Client: The target is an ACT domain protein from Blastomonas, and the binder to improve is a nanobody.
Target sequence: MSCENWRFEVEAMIDPQSLLRVLGYFAQRSVVPDALQMRVGDDKMTISLTVSDLARAHALIVAAKLEQIVLVQSVRLDELEQTERERAAA
Starting nanobody, numbered straight along the chain: QVQLVETGGGLVQAGGSLRLSCAASGRDFIIPVMAWFRQAPGTEREFVALIKRDGRTNYADSVKGRFVISRDNDKNMAYLQMNSLKSEDTAIYYCGARVIRVGRPSAPPGGLDYWGQGTQVTVSS

Predicted complex (target, then binder):
Amino acid sequence: MSCENWRFEVEAMIDPQSLLRVLGYFAQRSVVPDALQMRVGDDKMTISLTVSDLARAHALIVAAKLEQIVLVQSVRLDELEQTERERAAA
Amino acid sequence: QVQLVETGGGLVQAGGSLRLSCAASGRDFIIPVMAWFRQAPGTEREFVALIKRDGRTNYADSVKGRFVISRDNDKNMAYLQMNSLKSEDTAIYYCGARVIRVGRPSAPPGGLDYWGQGTQVTVSS
């Protein structure tokens, strides 16, 4: 019922396809993230996405689906507080 | 927190069948992977089967063709149908789950975060 704002933190293999597969999932669901940041570390890629107005149950389903992508190693889901939302929108 | 509870264990004759159930309870979680492991006295815990939320499965060679894992995502339940049971299947069967919860990272990638207390399966000759 209620909708919240979320940050998905995705750890993936360093692979040209990793970002594309993560974004492809959101595109397939007609969802545009509010923000996207990707960093390549020593052993993995970190893809951070902010998504607005998503029910908690749906956010959990999205996280599980992302974790099933072959190149994805793990997903963390954080609920954004009002202050964090204001900062992300700025 | 998430709690896993196994049911359905018991004593069965060789060649018989049993169905194990695993119920997950808690708040603000989802389970990408549920799995069954087993442990006989004096041995290490052994992988039996796993099932992903999308229905993909994987089985240990020793149970392939005899055991069927399934799940009900809406009820947070996993099931292990065990057919053509052998004495070698005697063990404590444990349910494990990879869990995503809001806020905190869970186990390392590929790991299972929560385990049940186990249910005994005994196959008599």
């Amino acid at each position: 019922m209620s909708c919240e704002n979320w940050r998905f933190e995705v750890e993936a293999m360093i692979d040209p396809q990793s970002l594309l597969r993560v974004l492809g999932y959101f595109a397939q669901r007609s969802v545009v993230p509010d923000a996207l940041q990707m960093r390549v570390g020593d052993d993995k890629m970190t893809i951070s996405l902010t998504v607005s107005d998503l029910a908690r149950a749906h956010a959990l389903i999205v996280a599980a689906k992302l974790e099933q992508i072959v190149l994805v190693q793990s997903v963390r889901l954080d609920e954004l507080e009002q202050t964090e939302r204001e900062r992300a929108a700025a | 927190q998430v709690q896993l509870v196994e049911t359905g264990g018991g004593l069965v004759q060789a060649g018989g069948s049993l169905r194990l159930s695993c119920a997950a309870s808690g708040r603000d979680f989802i389970i990408p992977v549920m799995a069954w492991f087993r442990q006989a006295p004096g041995t290490e815990r052994e992988f039996v089967a796993l099932i992903k939320r999308d229905g993909r499965t994987n089985y240990a060679d020793s149970v392939k063709g005899r055991f069927v894992i399934s799940r009900d995502n809406d009820k947070n339940m996993a099931y292990l149908q065990m057919n053509s049971l052998k004495s070698e299947d005697t063990a404590i069967y444990y349910c494990g789950a990879r869990v995503i919860r809001v806020g905190r990272p869970s186990a390392p990638p590929g790991g299972l975060d929560y385990w049940g207390q186990g249910t005994q399966v005994t196959v008599s000759s």
All structures and binding effects discussed here are computed, not measured. The first design combines p.Pro32Lys and p.Gly103Trp. What do they do?

Consultant: In the parent sequence, the binder's Pro32, in CDR1, only grazes the target's Ala64 and Glu67. Gly103, in CDR3, pairs backbone to backbone with the target's Leu77. Together the mutations are predicted to destabilize the complex severely. The model no longer settles on one way of docking, so there are no new contacts to read. A likely reason is size: glycine has no side chain, and tryptophan's is the largest. The parent sequence stays as it is.

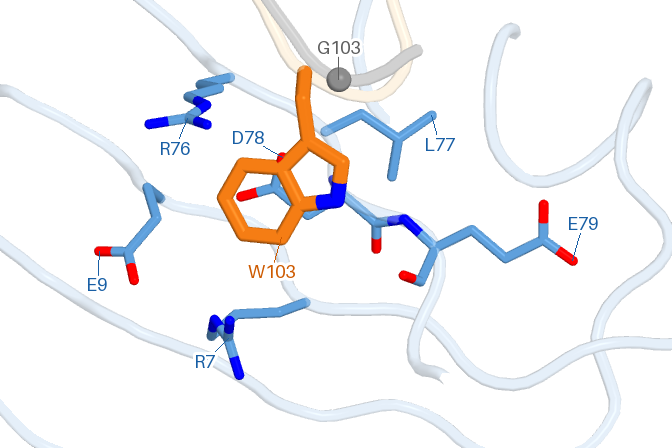
Close-up of p.Gly103Trp laid onto the earlier design's pose, with the old side chain in gray, the new one in orange and the target's Arg7, Glu9, Arg76, Leu77, Asp78 and Glu79 in blue. Dashes in these pictures mark polar contacts in a single prediction; the text counts only contacts that most of the models share.

Client: The next design tries p.Arg53Lys in CDR2 with p.Gly103Gln.

Consultant: The binder's Arg53 lies at the edge of the target's Ile61, Ala64 and Gln68, and Gly103 holds its backbone pairing with Leu77. Predicted affinity falls sharply, and again no dependable docking emerges. Arg53Lys keeps the positive charge, so the added side chain at 103 is the likelier problem, though the pair can't be separated. The parent sequence is unchanged.

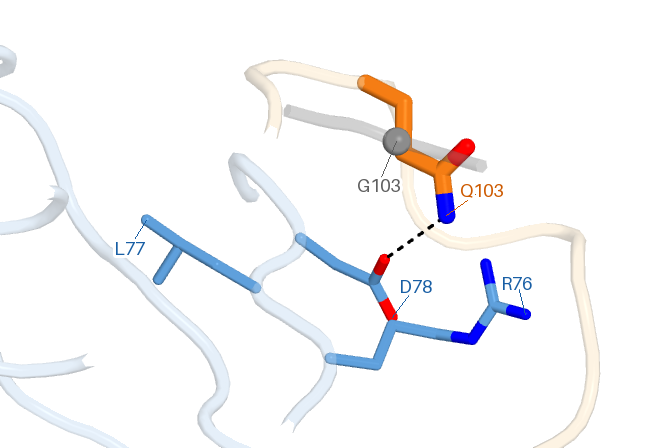
Close-up of p.Gly103Gln with the target's Arg76, Leu77 and Asp78.

Client: What about p.Asp28Tyr with p.Gly103His?

Consultant: Asp28, in CDR1, sits against the target's Arg56 and forms a salt bridge with it; Gly103 pairs with Leu77. This design is expected to hurt binding badly, with no reliable arrangement left to inspect. Tyrosine lacks the negative charge that answers Arg56, which may contribute, but the histidine at 103 could be equally responsible. The parent sequence stands.

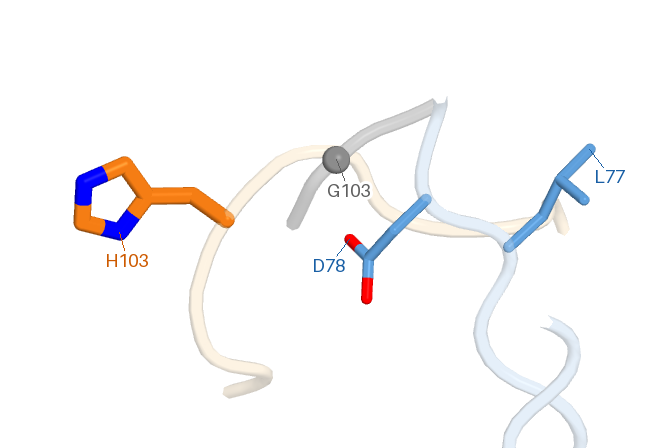
Close-up of p.Gly103His laid onto the earlier design's pose, with the target's Leu77 and Asp78.

Client: Now p.Asp28Ser joins p.Pro105Tyr, leaving Gly103 alone.

Consultant: Asp28 still has its salt bridge to the target's Arg56 in the parent sequence, while Pro105, in CDR3, rests on the target's Arg76. The two mutations are predicted to destabilize the complex by a large margin, and the docking is lost. Serine is small and uncharged, so losing the attraction to Arg56 is a plausible cause; the share owed to Tyr105 is unknown. Neither mutation is kept.

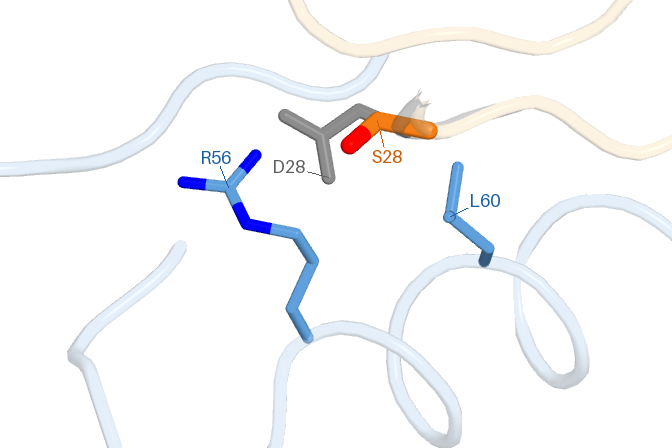
Close-up of p.Asp28Ser with the target's Arg56 and Leu60.

Client: And p.Arg98Pro with p.Gly103Arg?

Consultant: The binder's Arg98, in CDR3, makes a salt bridge with the target's Glu67, and Gly103 pairs with Leu77. Predicted affinity drops steeply, without a trustworthy pose. Proline carries no charge to meet Glu67, a probable cost, but Arg103 also puts a long side chain where there was none. The parent sequence remains.

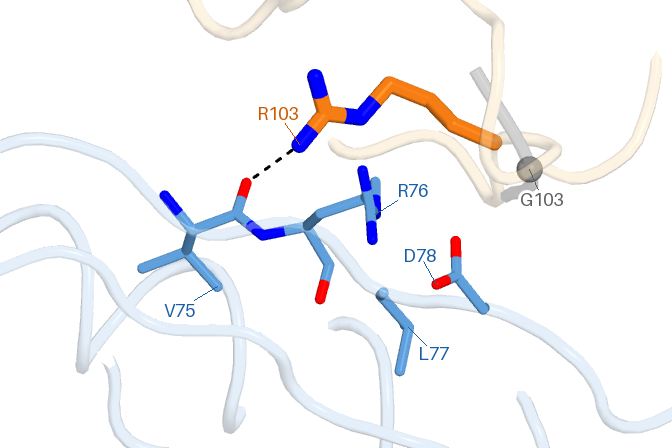
Close-up of p.Gly103Arg with the target's Val75, Arg76, Leu77 and Asp78.

Client: Next come p.Asp28Asn and p.Val102Ile.

Consultant: Asp28 has the salt bridge with the target's Arg56, and Val102, in CDR3, sits against the target's Trp6. Here predicted affinity rises strongly. Asn28 only skims Arg56 and Leu60, and the salt bridge is gone. Ile102, however, touches Trp6, Arg56, Leu60 and Leu77, and the binder's Arg98 now also lies against Glu67. Isoleucine's slightly larger greasy side chain probably helps, although the pair is not separated. Both mutations are carried into the new parent sequence.

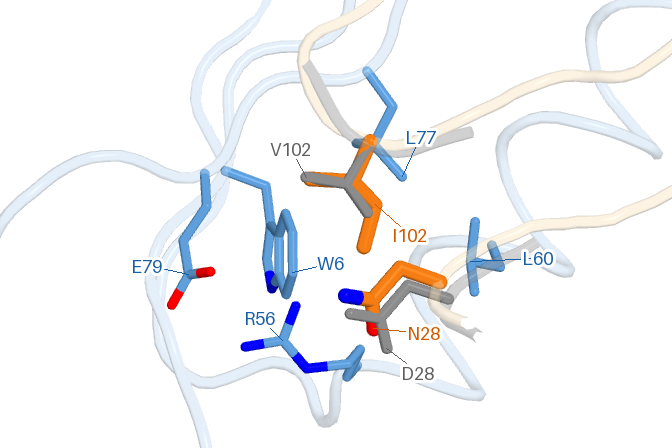
Close-up of p.Val102Ile and p.Asp28Asn with the target's Trp6, Arg56, Leu60, Leu77 and Glu79.

Client: From that parent sequence, what happens with p.Ile102Gln and p.Gly103Asp?

Consultant: Ile102 covers the target's Trp6, Arg56, Leu60 and Leu77. Gly103 uses its backbone to hydrogen-bond to Arg76 and to pair with Leu77. The design is expected to hurt greatly, and its docking can't be read. Glutamine is polar and suits Trp6 and Leu60 poorly, which may be part of the reason; Asp103 is the other suspect. The parent sequence keeps Ile102 and Gly103.

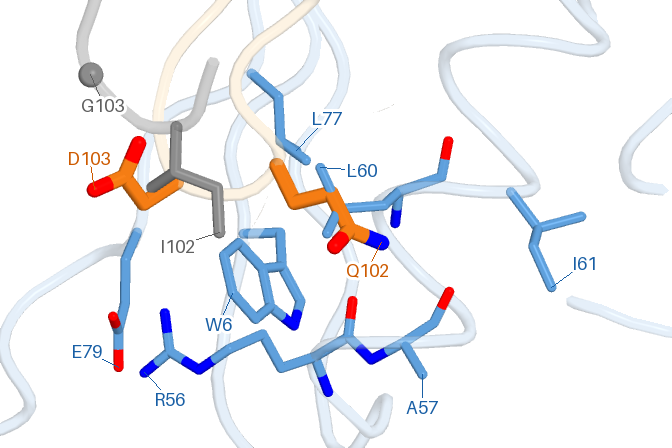
Close-up of p.Ile102Gln and p.Gly103Asp laid onto the earlier design's pose, with the target's Trp6, Arg56, Ala57, Leu60, Ile61, Leu77 and Glu79.

Client: Then p.Arg98Leu together with p.Gly103Lys.

Consultant: Arg98 lies along the target's Glu67 and bridges to it by charge, while Gly103 keeps its backbone bonds to Arg76 and Leu77. The complex is predicted to be strongly destabilized, with no steady placement. Leucine can fill space but can't answer Glu67's negative charge, a likely loss, though Lys103 shares the suspicion. The parent sequence does not change.

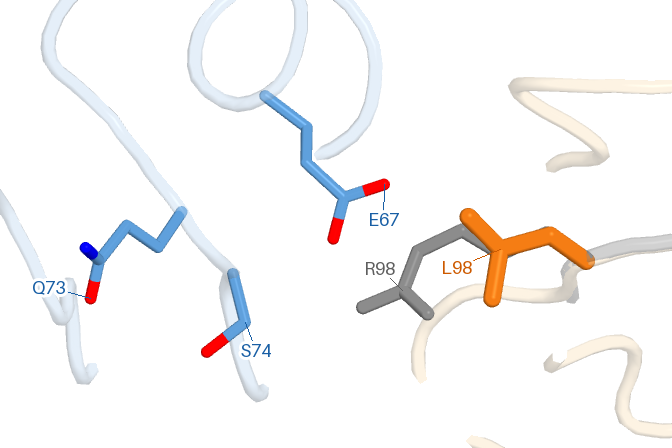
Close-up of p.Arg98Leu laid onto the earlier design's pose, with the target's Glu67, Gln73 and Ser74.

Client: Suppose p.Asn28Asp restores the starting residue and p.Arg104Gly comes with it.

Consultant: Asn28 merely skims the target's Arg56 and Leu60, and the binder's Arg104, in CDR3, is only just within reach of the target's Arg76. The pair is expected to help, by a clear margin. Asp28 regains its salt bridge with Arg56, a sensible match of opposite charges. Gly104 gains a backbone hydrogen bond to Arg76, while Gly103 gives up its own. Arg98 also gains a hydrogen bond to the backbone of Gln73, and Ile102 no longer rests on Arg56. Both mutations enter the parent sequence, without separate credit.

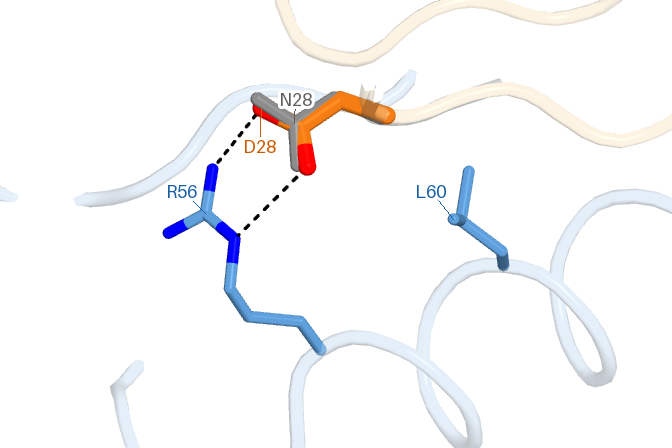
Close-up of p.Asn28Asp with the target's Arg56 and Leu60.

Client: What of p.Phe29Met and p.Pro32Asn, both in CDR1?

Consultant: Phe29 has only slight contact with the target's Leu60, and Pro32 rests on Ala64. Predicted affinity falls clearly. Met29 still has only slight contact with Leu60. Asn32 stays against Ala64 and adds hydrogen bonds to Ala64's backbone and to Glu67, while Arg98 loses its bond to the backbone of Gln73 and Ile102 leaves Leu60 for Arg56. The contacts don't settle why the design does worse: new hydrogen bonds don't guarantee a gain. The parent sequence stays.

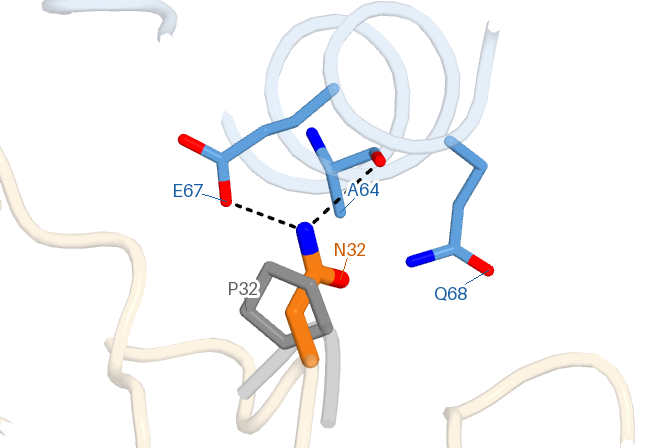
Close-up of p.Pro32Asn with the target's Ala64, Glu67 and Gln68.

Client: How about p.Lys52Tyr in CDR2 and p.Pro109Leu in CDR3?

Consultant: Lys52 just reaches the target's Gln68, and Pro109 sits against Gln73. Predicted affinity is essentially unchanged. Tyr52 reaches Gln68 no better, and Leu109 has no lasting contact. Arg98's hydrogen bond moves from the backbone of Gln73 to that of Val75, and the binder's Ser106 gains contact with Glu11 and Arg76. Gains and losses may simply offset each other. Neither mutation is carried forward.

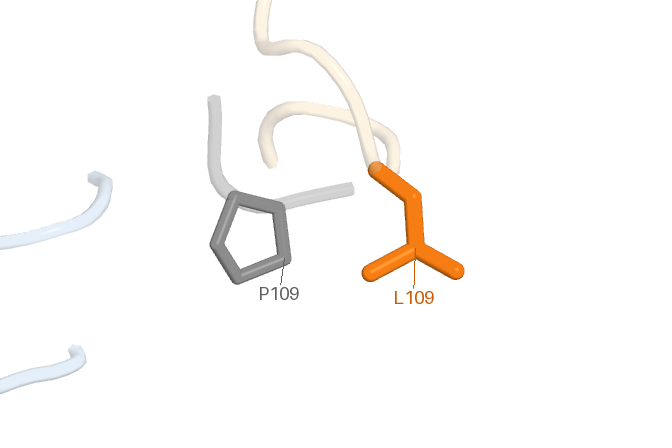
Close-up of p.Pro109Leu with the old binder laid onto the new pose, where no target residue is close enough to be drawn.

Client: Next, p.Asp28Gln with p.Pro32Lys.

Consultant: Asp28 holds the target's Arg56 by a salt bridge, and Pro32 rests on Ala64. The mutations are predicted to destabilize the complex heavily, and the docking becomes unreadable. Glutamine has no charge to offer Arg56, which probably costs something. Lys32 might be expected to like nearby Glu67, but no such benefit appears. The parent sequence is retained.

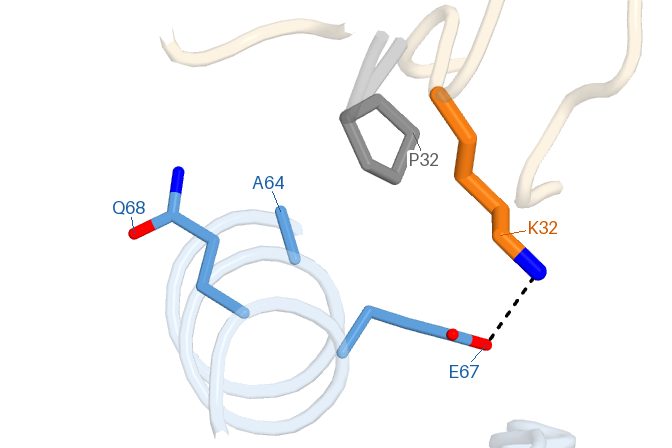
Close-up of p.Pro32Lys with the target's Ala64, Glu67 and Gln68.

Client: And p.Ile30Trp alongside p.Arg98Leu?

Consultant: Ile30, in CDR1, nestles against the target's Leu60, Ile61 and Ala64. Arg98 lies against Glu67, bridges to it, and hydrogen-bonds to the backbone of Gln73. Predicted affinity collapses, leaving no consistent pose. Leucine gives up the charge and polar reach of arginine, a likely cause; tryptophan's bulk at 30 may add to it. The parent sequence holds.

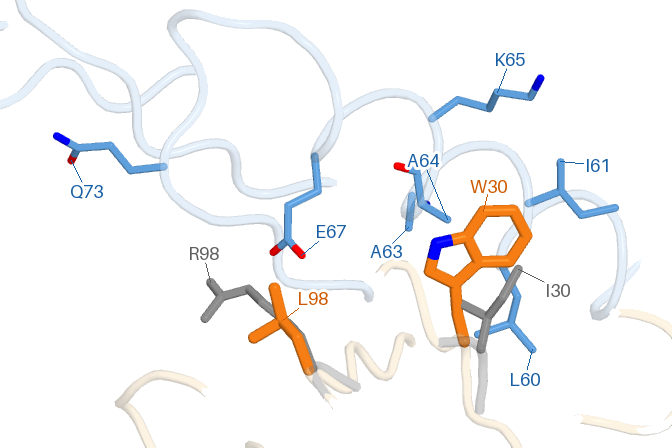
Close-up of p.Arg98Leu and p.Ile30Trp laid onto the earlier design's pose, with the target's Leu60, Ile61, Ala63, Ala64, Lys65, Glu67 and Gln73.

Client: Does p.Asp28Asn behave differently when it comes with p.Gly103Asp?

Consultant: Asp28 bridges to the target's Arg56, and Gly103 pairs with Leu77 through its backbone. This combination is expected to hurt severely, again with no stable docking. Asn28 also occurs in a design that gains strongly, so the side chain added at 103 is the likelier culprit, though the setting differs. The parent sequence remains in place.

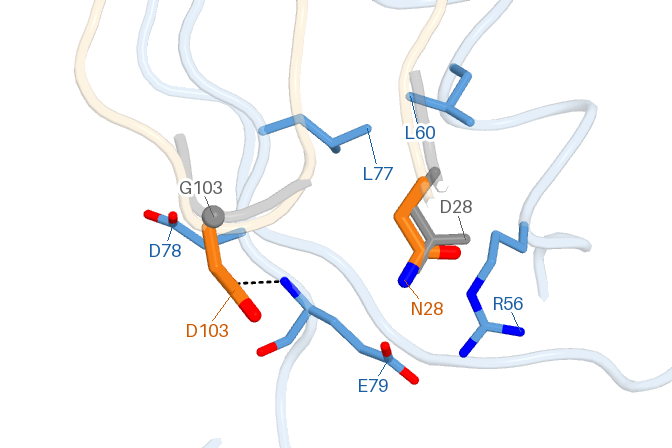
Close-up of p.Gly103Asp and p.Asp28Asn with the target's Arg56, Leu60, Leu77, Asp78 and Glu79.

Client: Consider p.Pro32Ala with p.Ala107Ser.

Consultant: Pro32 rests on the target's Ala64, and Ala107, in CDR3, is at the fringe of Ser74. The design is predicted to destabilize the complex, plainly but not drastically. Ala32 loses Ala64 and just reaches Glu67; Ser107 stays at the fringe. Asp54, Ile100 and Ile102 gain contact with the target's Gln68, Ala64 and Arg56 respectively, but Arg98 loses its bond to the backbone of Gln73. Alanine's smaller surface may explain the lost contact at 32. Pro32 and Ala107 stay.

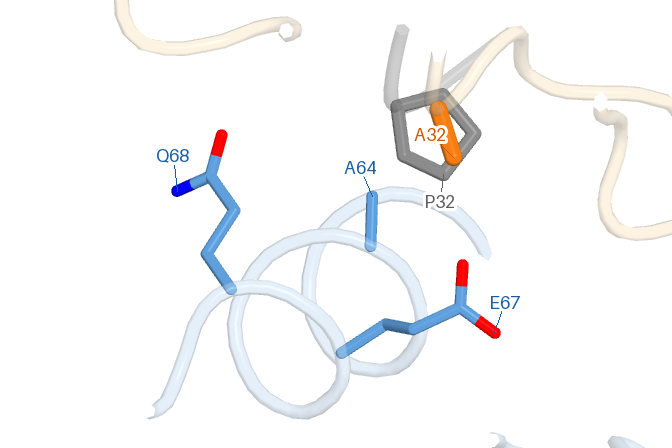
Close-up of p.Pro32Ala with the target's Ala64, Glu67 and Gln68.

Client: What about p.Arg98Asn with p.Pro109Leu?

Consultant: Arg98 has its salt bridge to the target's Glu67 and its bond to the backbone of Gln73; Pro109 lies against Gln73. Predicted affinity falls by a large amount, and the pose dissolves. Asparagine is shorter and uncharged, so the lost attraction to Glu67 is the probable reason. Leu109 appears without harm alongside Tyr52, which also points towards position 98. The parent sequence is kept.

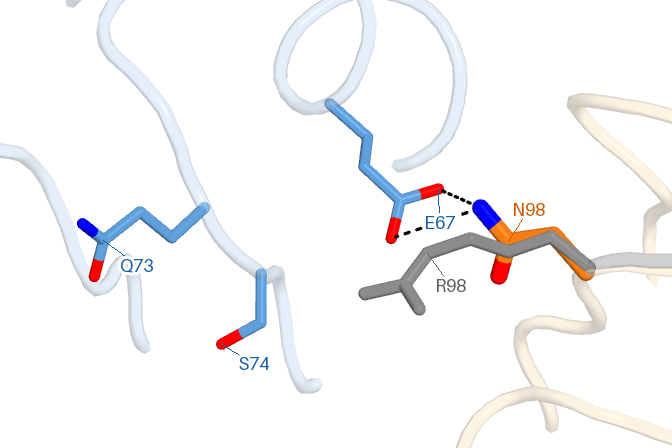
Close-up of p.Arg98Asn with the target's Glu67, Gln73 and Ser74.

Client: Now p.Arg53Tyr and p.Ser106Arg.

Consultant: Arg53 skirts the target's Ile61 and Ala64, and Ser106, in CDR3, is just in range of Ser74, Val75 and Arg76. The pair is expected to help clearly. Tyr53 settles against Ile61, Ala64 and Lys65. Arg106 forms a salt bridge with Glu11, hydrogen-bonds to Ser74 and to the backbones of Glu9 and Ser74, and lies along Glu9, Glu11 and Arg76. Pro109 loses Gln73. Arginine's positive charge suits Glu11, a likely part of the gain, but Tyr53 may contribute too. Both join the parent sequence.

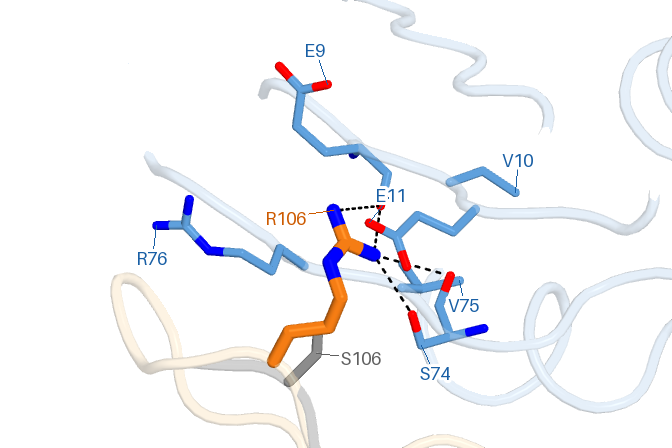
Close-up of p.Ser106Arg with the target's Glu9, Val10, Glu11, Ser74, Val75 and Arg76.

Client: And p.Phe29Lys with p.Ile30Leu?

Consultant: Phe29 brushes the target's Leu60, while Ile30 sits against Leu60, Ile61 and Ala64. Predicted affinity falls sharply. Lys29 still only brushes Leu60, and Leu30 loses Ala64. Tyr53 also withdraws from Ala64 and Lys65, and Pro32 from Glu67, although Ile100 gains Ala64 and Pro109 gains Gln73. A charged lysine beside greasy Leu60 may be unfavorable, but the contacts don't separate the two mutations. The parent sequence is unchanged.

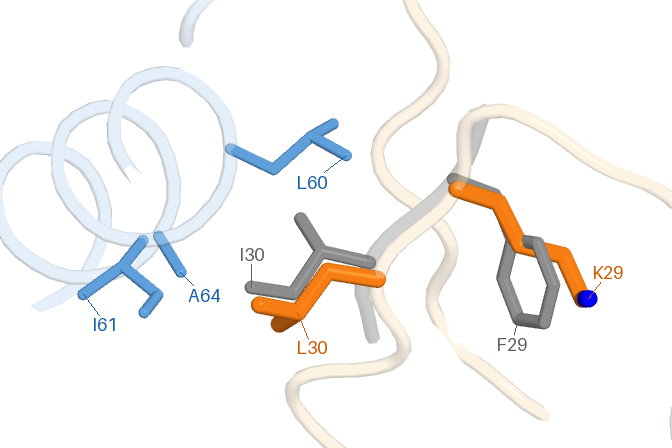
Close-up of p.Ile30Leu and p.Phe29Lys with the target's Leu60, Ile61 and Ala64.

Client: Which design is best overall?

Consultant: The parent sequence carrying p.Arg53Tyr, p.Val102Ile, p.Arg104Gly and p.Ser106Arg. Its predicted affinity is far above that of the starting nanobody, and its modelled interface is confident.
Best design: QVQLVETGGGLVQAGGSLRLSCAASGRDFIIPVMAWFRQAPGTEREFVALIKYDGRTNYADSVKGRFVISRDNDKNMAYLQMNSLKSEDTAIYYCGARVIRIGGPRAPPGGLDYWGQGTQVTVSS

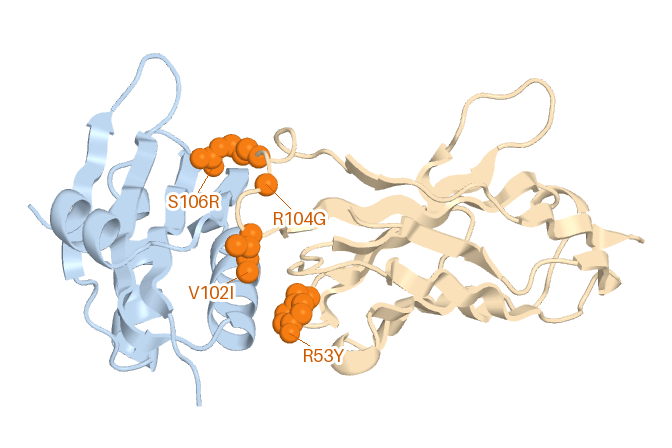
The whole final complex, with the target in pale blue, the binder in pale orange and the side chains that differ from the start as orange spheres.

Client: What does this target want from a binder?

Consultant: The predictions favor a greasy center ringed by matched charges. At the center, Ile102 meets the target's Trp6, Leu60 and Leu77, and Ile30 meets Leu60, Ile61 and Ala64. Position 102 favors a greasy side chain over a polar one. At 30, designs with tryptophan or leucine do much worse, but always beside another mutation.

Around that center, Arg98 answers Glu67, and every design replacing it with an uncharged residue loses heavily. Arg106 appears to suit Glu11, and Tyr53 to cover Ile61 and Ala64, though these two arrive together. Asp28 fits Arg56; Asn28 occurs in one strongly improved design, so that preference is less firm.

Gly103 is the clearest warning: every design that adds a side chain there fares far worse, whether large, small, positive or negative. Each carries a second mutation, but the pattern favors leaving glycine alone. Gly104 arrives in a gain shared with Asp28. Pro32 is also best kept, since designs with lysine, asparagine or alanine all lose, for reasons the contacts don't fully explain.

So the predictions favor keeping Gly103, Arg98 and Pro32, putting greasy side chains against the target's greasy patch, and placing positive charge opposite Glu67 and Glu11. They advise against a polar residue at 102, and against counting new hydrogen bonds as proof of a better binder.